Redesigning an antibody Fv against a MazG-like protein

The starting design is an antibody Fv that sits across helices and loops of its target, an NTP pyrophosphohydrolase MazG-like domain-containing protein from Pasteurellaceae.

Target: MQQLIKNIEQWAENRNLINGSTPQKQMLKLMEEFGELCGGIARNNPEMIKDAIGDCFVVLVILRKQCKLDEELVYDIHCDNFQDYITSVISSLAQINESLGWDNITVECEISAVVGWLDYIAEYYNLNFQDCIAHAYDQIKDRKGKMIDGVFVKEEDL

Starting design: VH: QVHLQQSGAELMKPGASVKISCKATGYTFTEYKIEWVKQRPGHGLEWLGEIAINSGRTHYNEKFKGKATFTTDTSSNTAYMQLSSLTSEDSAVYYCSRLLLSQRDSYWGQGTSVTVSS VL: DIVMTQATPSIPVTPGESVSISCRSNKSASYRDIFDLVYWFLQRPGQSPRLLIFRASKLASGVPDRFSGSGSGTAFTLRISRVEAADVGIYFCLQYDYGHYTFGAGTKLELK

Folding the sequences together gives this model.
């Protein structure tokens, strides 16, 4: 887990995503990726779920680094009912967005809660959480491009 | 390194106002909040509130709303707290602080003594 | 309103002894059952406060491991093993709750 996080952080640093973009832009990306996760769940499509879990996690790692949250990521949460994911994650996303730029304690705690739900959703669909993350990292690790207006643009889209 | 230098002790009369300064060095001033804390003997520490330097957004402890006012001067890397309508209850040491509780650190000014005499 | 209670205002100690300092809250400090948002500070005589423990149990930067924190929910303890003369001062607990900081009244550690 820690090595995957370090690899994602280094990838993002090398593409100037930490200082060359904003937490607000990462929040929009996170909303997009969570939407894709919900889409996979609605279709009962394990490949879509696996891809979206990994992509959400990549975005959350980048967001943590942008907010200067350098402590070890803690994400062991207790979940009694899978059906609570939509309300719980939406609540956490709202709190993150409200807190950006002034309340990094809340940002850190709520990111941990979202990561915990990603882990729980993976387990619910018989997916390995680290495999989801490794899959997402493998898709991005050699990706080339450049920053345009605070957004990383893939070389194929230039 | 990170240093918060506060203005000197103040001897004030009841009903007056006082403005305490907190000059920050050793870091990018606009990236962090400044917290204000009051200490009276026998009353411990009381959080007065905070200011986010980049936006000027303030949050006051309801108990001190209307008593304390936070401002900044980003050109001099200085935060200010004004206390109005001073009473003997305002006699205390006041600290500015950069609390980094998500990063295992805190940085405090040396304190500013305010004495309100009748 | 959150109230952090340190029931013992002063504890006399001899160097080399171990001591425990208690702090209780009227509102759980647990955040989504992941973190306990309680912190401990030491204020030595004539000095500004210094962070000792963050999130109930983790050592702050540069703090020796003879300090430890424990507890969860509403009850928290700071333990100091092998007290030194330099540990004299006032110990404050702090709870963070949704943008608000609440300190306890403090516990003074004094040499006998």

Every structure and binding outcome here is computed, not measured. Numbering runs sequentially along each chain. Binder residues are marked VH or VL, and all others belong to the target.

VH meets the target's loops, forming salt bridges with K68 and E71 and packing against W102. VL covers a largely nonpolar patch around V74, I77, I105 and C109, with polar links to D103, E108 and E110.

1. Problem: VH Q103 hydrogen-bonds to the backbone of K68. Is the VH Q103R variant expected to keep, gain or lose binding? Solution: Likely to keep it. Arginine trades that bond for a salt bridge with D70, apparently an even exchange, and VH A52 meets W102. The starting design remains the working design.

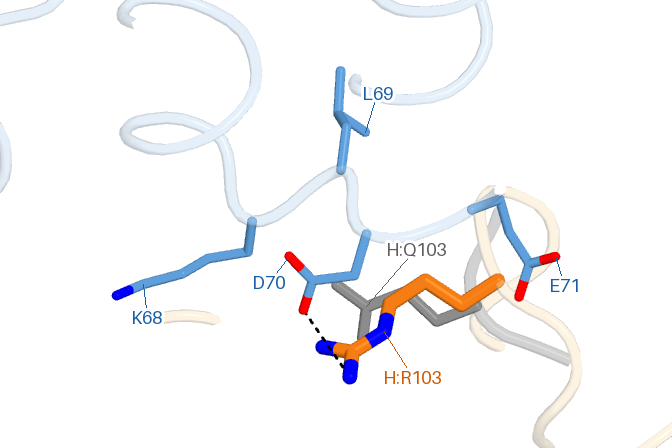
VH Q103R beside target K68 and D70, with the old side chain gray, the new one orange and target residues blue. Throughout, dashed lines are the polar contacts of just the one model drawn; the discussion ignores those that don't recur across predictions.

2. Problem: VH R57 rests on W102, while VH R104 packs against E71 and pairs with its charge. How do VH R57K and VH R104K rate together? Solution: Neutral, most likely. VH K57 has no steady contact, VH K104 keeps the salt bridge, and VH S102 reaches I105. Lysine seems an adequate partner for E71, but neither change is kept.

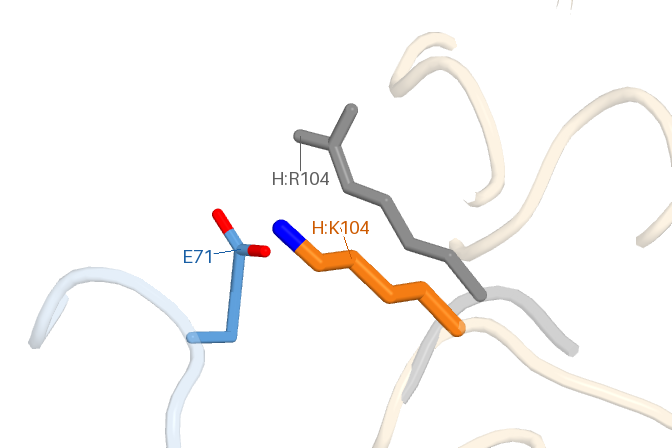
VH R104K beside target E71.

3. Problem: VL Y96 hydrogen-bonds to D103 and lies against I105. Weaker or stronger with VL Y96H? Solution: Stronger, by prediction. Histidine preserves both contacts, while VL Y98 gains Q95 and T106, and the VL G99 backbone bonds to D103. A smaller side chain may fit this spot better. The change joins the working design.

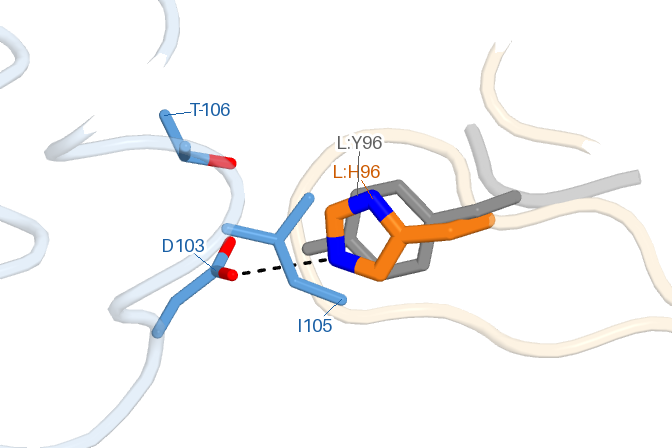
VL Y96H beside target D103, I105 and T106.

4. Problem: VH Y32 grazes K68, and VL H96 contacts D103 and I105. VH Y32S with VL H96A: good idea or bad? Solution: Neither, really. Predicted binding holds steady. Serine has no stable contact, alanine only brushes I105, and the previous round's added contacts vanish. New packing, VH E50 on W102 and VL I34 on V74, may compensate, or being smaller than tyrosine may be what counts at VL 96. Neither change is kept.

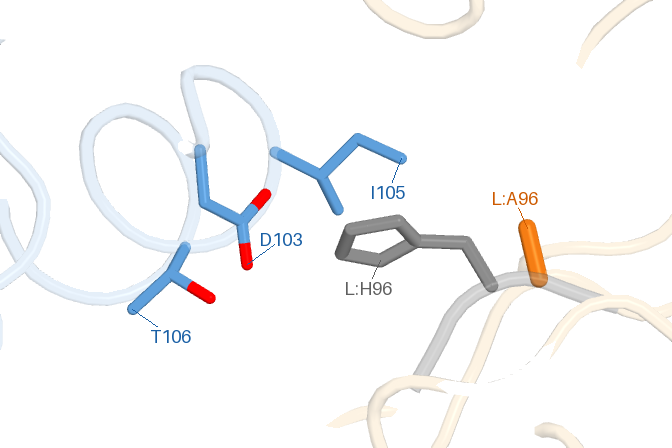
VL H96A beside target D103, I105 and T106.

5. Problem: VL L37 sits against I105 and C109, and VL R55 packs and forms a salt bridge with E108. Gain, loss or no change from VL L37Y with VL R55Y? Solution: A large predicted loss. The binder can no longer be placed reliably, so its contacts are unknown. Crowding and a lost charge pair are plausible causes, but neither change is isolated. Both are dropped.

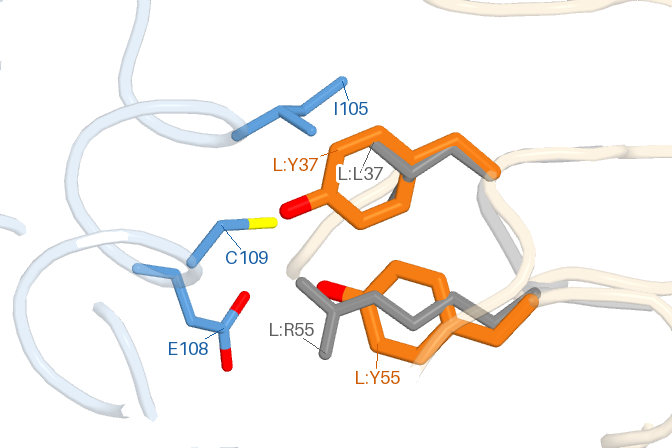
VL L37Y and VL R55Y, laid onto the earlier design's pose, beside target I105, E108 and C109.

6. Problem: VH S102 only skims L69, E71, N104, I105 and E108. Should VH S102T keep, gain or lose binding? Solution: It is expected to gain. Threonine packs against L69, N104 and I105, its extra methyl group probably filling a small hollow. The change is carried forward.

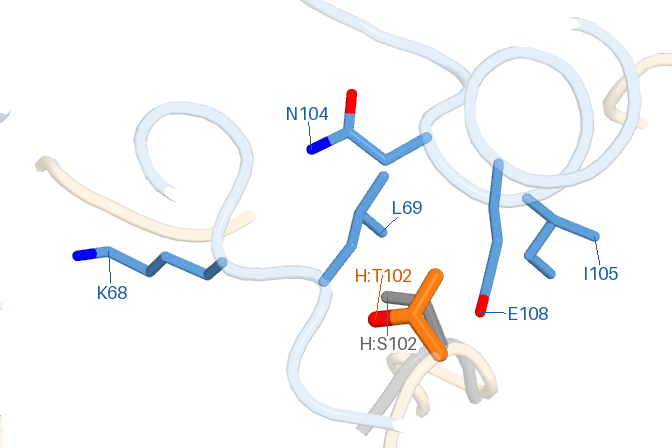
VH S102T beside target L69, N104 and I105.

7. Problem: VH K33 leans on W102 and hydrogen-bonds to its backbone. How does VH K33R rate? Solution: Harmful, according to the prediction. Arginine makes the same contacts, so these do not explain the decline. Lysine stays.

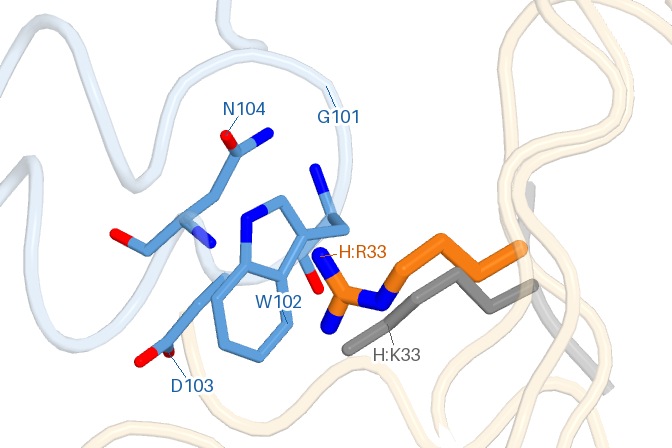
VH K33R beside target G101, W102 and D103.

8. Problem: VL I34 nestles against I77, S112 and A113. Weaker or stronger with VL I34E? Solution: Weaker, as modelled. Glutamate retains only I77, although VL R32 gains a hydrogen bond to S92 and VL F35 reaches I77. A charge probably suits this mostly nonpolar patch poorly. Isoleucine stays.

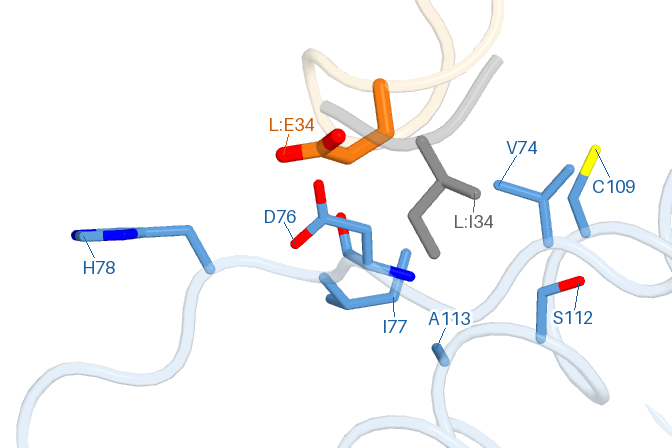
VL I34E beside target I77, S112 and A113.

9. Problem: VH R57 rests on W102. VH R57K alone: good idea or bad? Solution: Neither. Computed binding is about the same. Lysine hardly reaches W102, suggesting that this arginine's packing contributes little. The working design is unchanged.

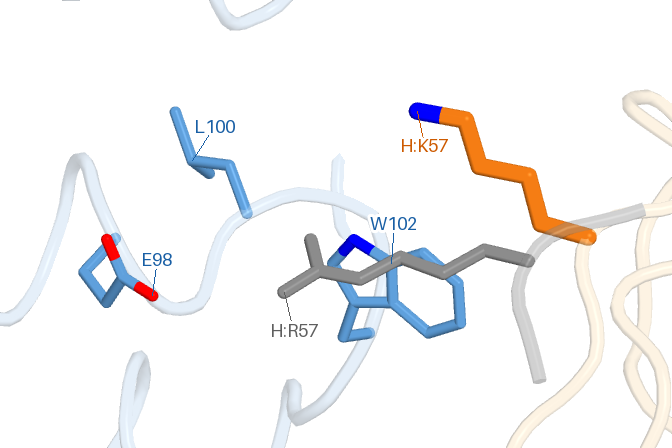
VH R57K beside target E98, L100 and W102.

10. Problem: VH T102 packs against L69, N104 and I105, and VL H96 contacts D103 and I105. Gain, loss or no change from VH T102E with VL H96Y? Solution: A predicted loss. Glutamate gives up I105, while tyrosine keeps both of histidine's contacts. VH Y32 leaves K68, and VL Y98 leaves Q95 and T106. A partly buried charge and the reversal of round 3 may both contribute. Neither change is kept.

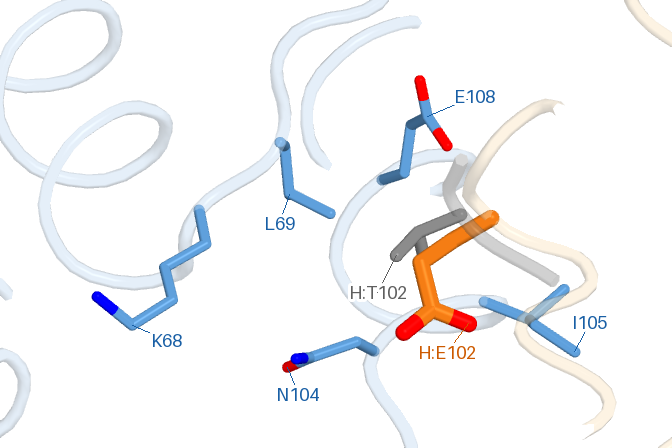
VH T102E beside target L69, N104 and I105.

11. Problem: VH A52 brushes G101, and VL R32 packs and forms a salt bridge with E110. Is VH A52V with VL R32H expected to keep, gain or lose binding? Solution: Likely to gain. Valine settles against W102, while VH K33 loses its packing there. Histidine hydrogen-bonds to E110 and lies against both E110 and A113. Closer packing may outweigh the lost salt bridge, though the credit cannot be divided. Both changes join the working design.

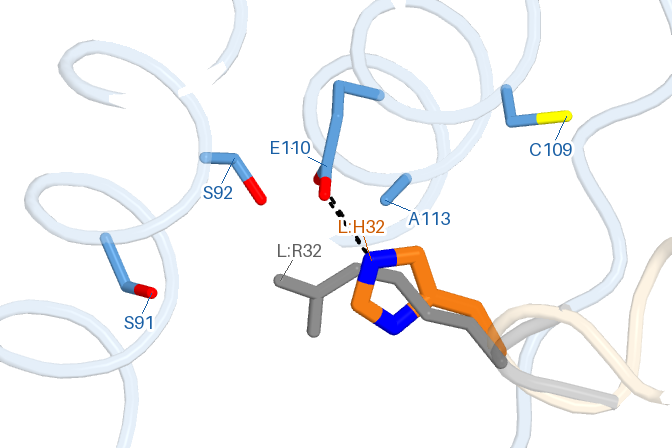
VL R32H beside target E110 and A113.

12. Problem: VH T102 sits among L69, N104 and I105. Weaker or stronger with VH T102F? Solution: Weaker, by prediction. Phenylalanine contacts K68 instead, VH E31 loses its packing on K68, and VH L100 picks up I105. The ring seems too large for the hollow, and threonine stays.

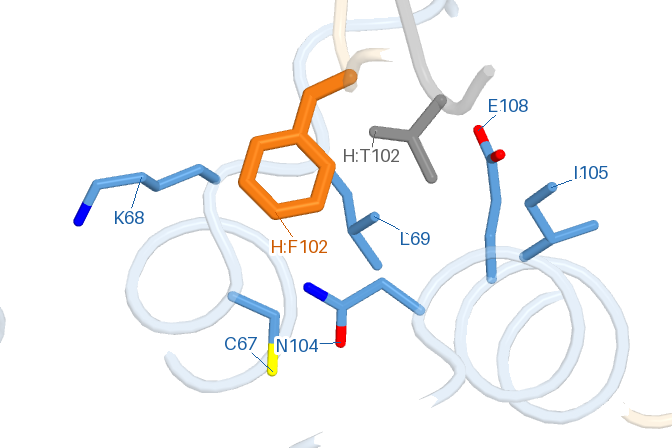
VH T102F beside target K68, L69, N104 and I105.

13. Problem: VH E50 makes only glancing contact with W102. VH E50L: good idea or bad? Solution: Neither, really. Modelled binding holds steady. Leucine also just grazes W102, and VH Q103 gains a hydrogen bond to D70. This position appears peripheral, and the change is not kept.

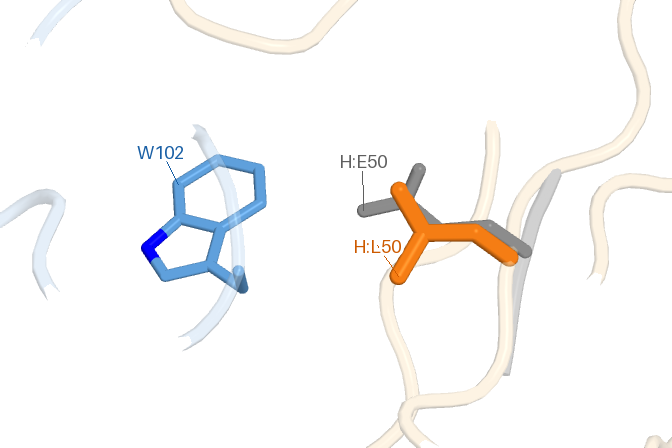
VH E50L beside target W102.

14. Problem: VH R57 contacts W102, and VH T102 contacts L69, N104 and I105. Gain, loss or no change from VH R57Y with VH T102S? Solution: A predicted loss. Tyrosine finds no steady partner, and serine merely skims L69, E71 and E108. Round 6 suggests that the missing methyl group matters, although tyrosine may also contribute. Both changes are dropped.

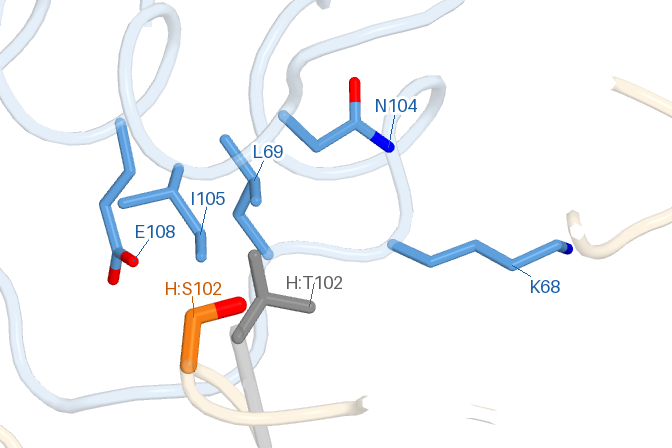
VH T102S beside target L69, N104, I105 and E108.

The best design overall carries VH A52V, VH S102T, VL R32H and VL Y96H. It is predicted to bind far better than the start, with a confidently modelled interface.

Final design: VH: QVHLQQSGAELMKPGASVKISCKATGYTFTEYKIEWVKQRPGHGLEWLGEIVINSGRTHYNEKFKGKATFTTDTSSNTAYMQLSSLTSEDSAVYYCSRLLLTQRDSYWGQGTSVTVSS VL: DIVMTQATPSIPVTPGESVSISCRSNKSASYHDIFDLVYWFLQRPGQSPRLLIFRASKLASGVPDRFSGSGSGTAFTLRISRVEAADVGIYFCLQHDYGHYTFGAGTKLELK

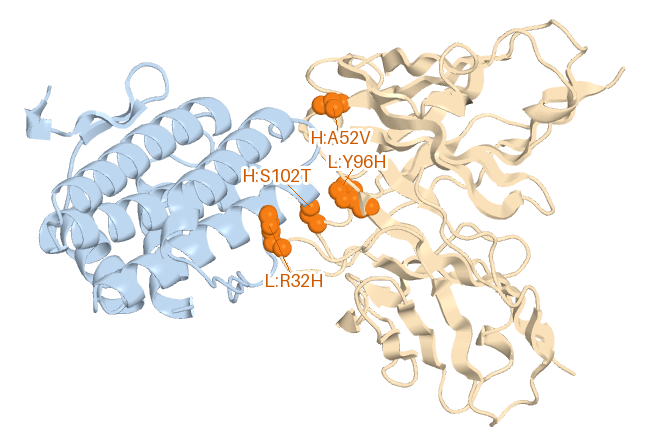
The final complex, with the target pale blue, the binder pale orange and side chains that differ from the start as orange spheres.

What does this target want from a binder? The predictions favor compact side chains that fit closely. At VH 102, threonine suits the hollow between L69, N104 and I105 better than serine or phenylalanine. At VL 96, beside D103 and I105, histidine is favored over tyrosine, though alanine is tolerated in a paired change. VH V52 against W102 and VL H32 against E110 and A113 are favored as a pair.

The predictions also favor keeping nonpolar VL I34 by I77 and A113, and VH K33 at the backbone of W102. Salt bridges from VH E31 to K68, VH R104 to E71 and VL R55 to E108 persist in the final model, while VH 50 tolerates leucine and VH 57 lysine. The changes to avoid are glutamate at VL 34, arginine at VH 33, a bulky ring or possibly an acid at VH 102, and above all tyrosines replacing VL L37 and VL R55 together.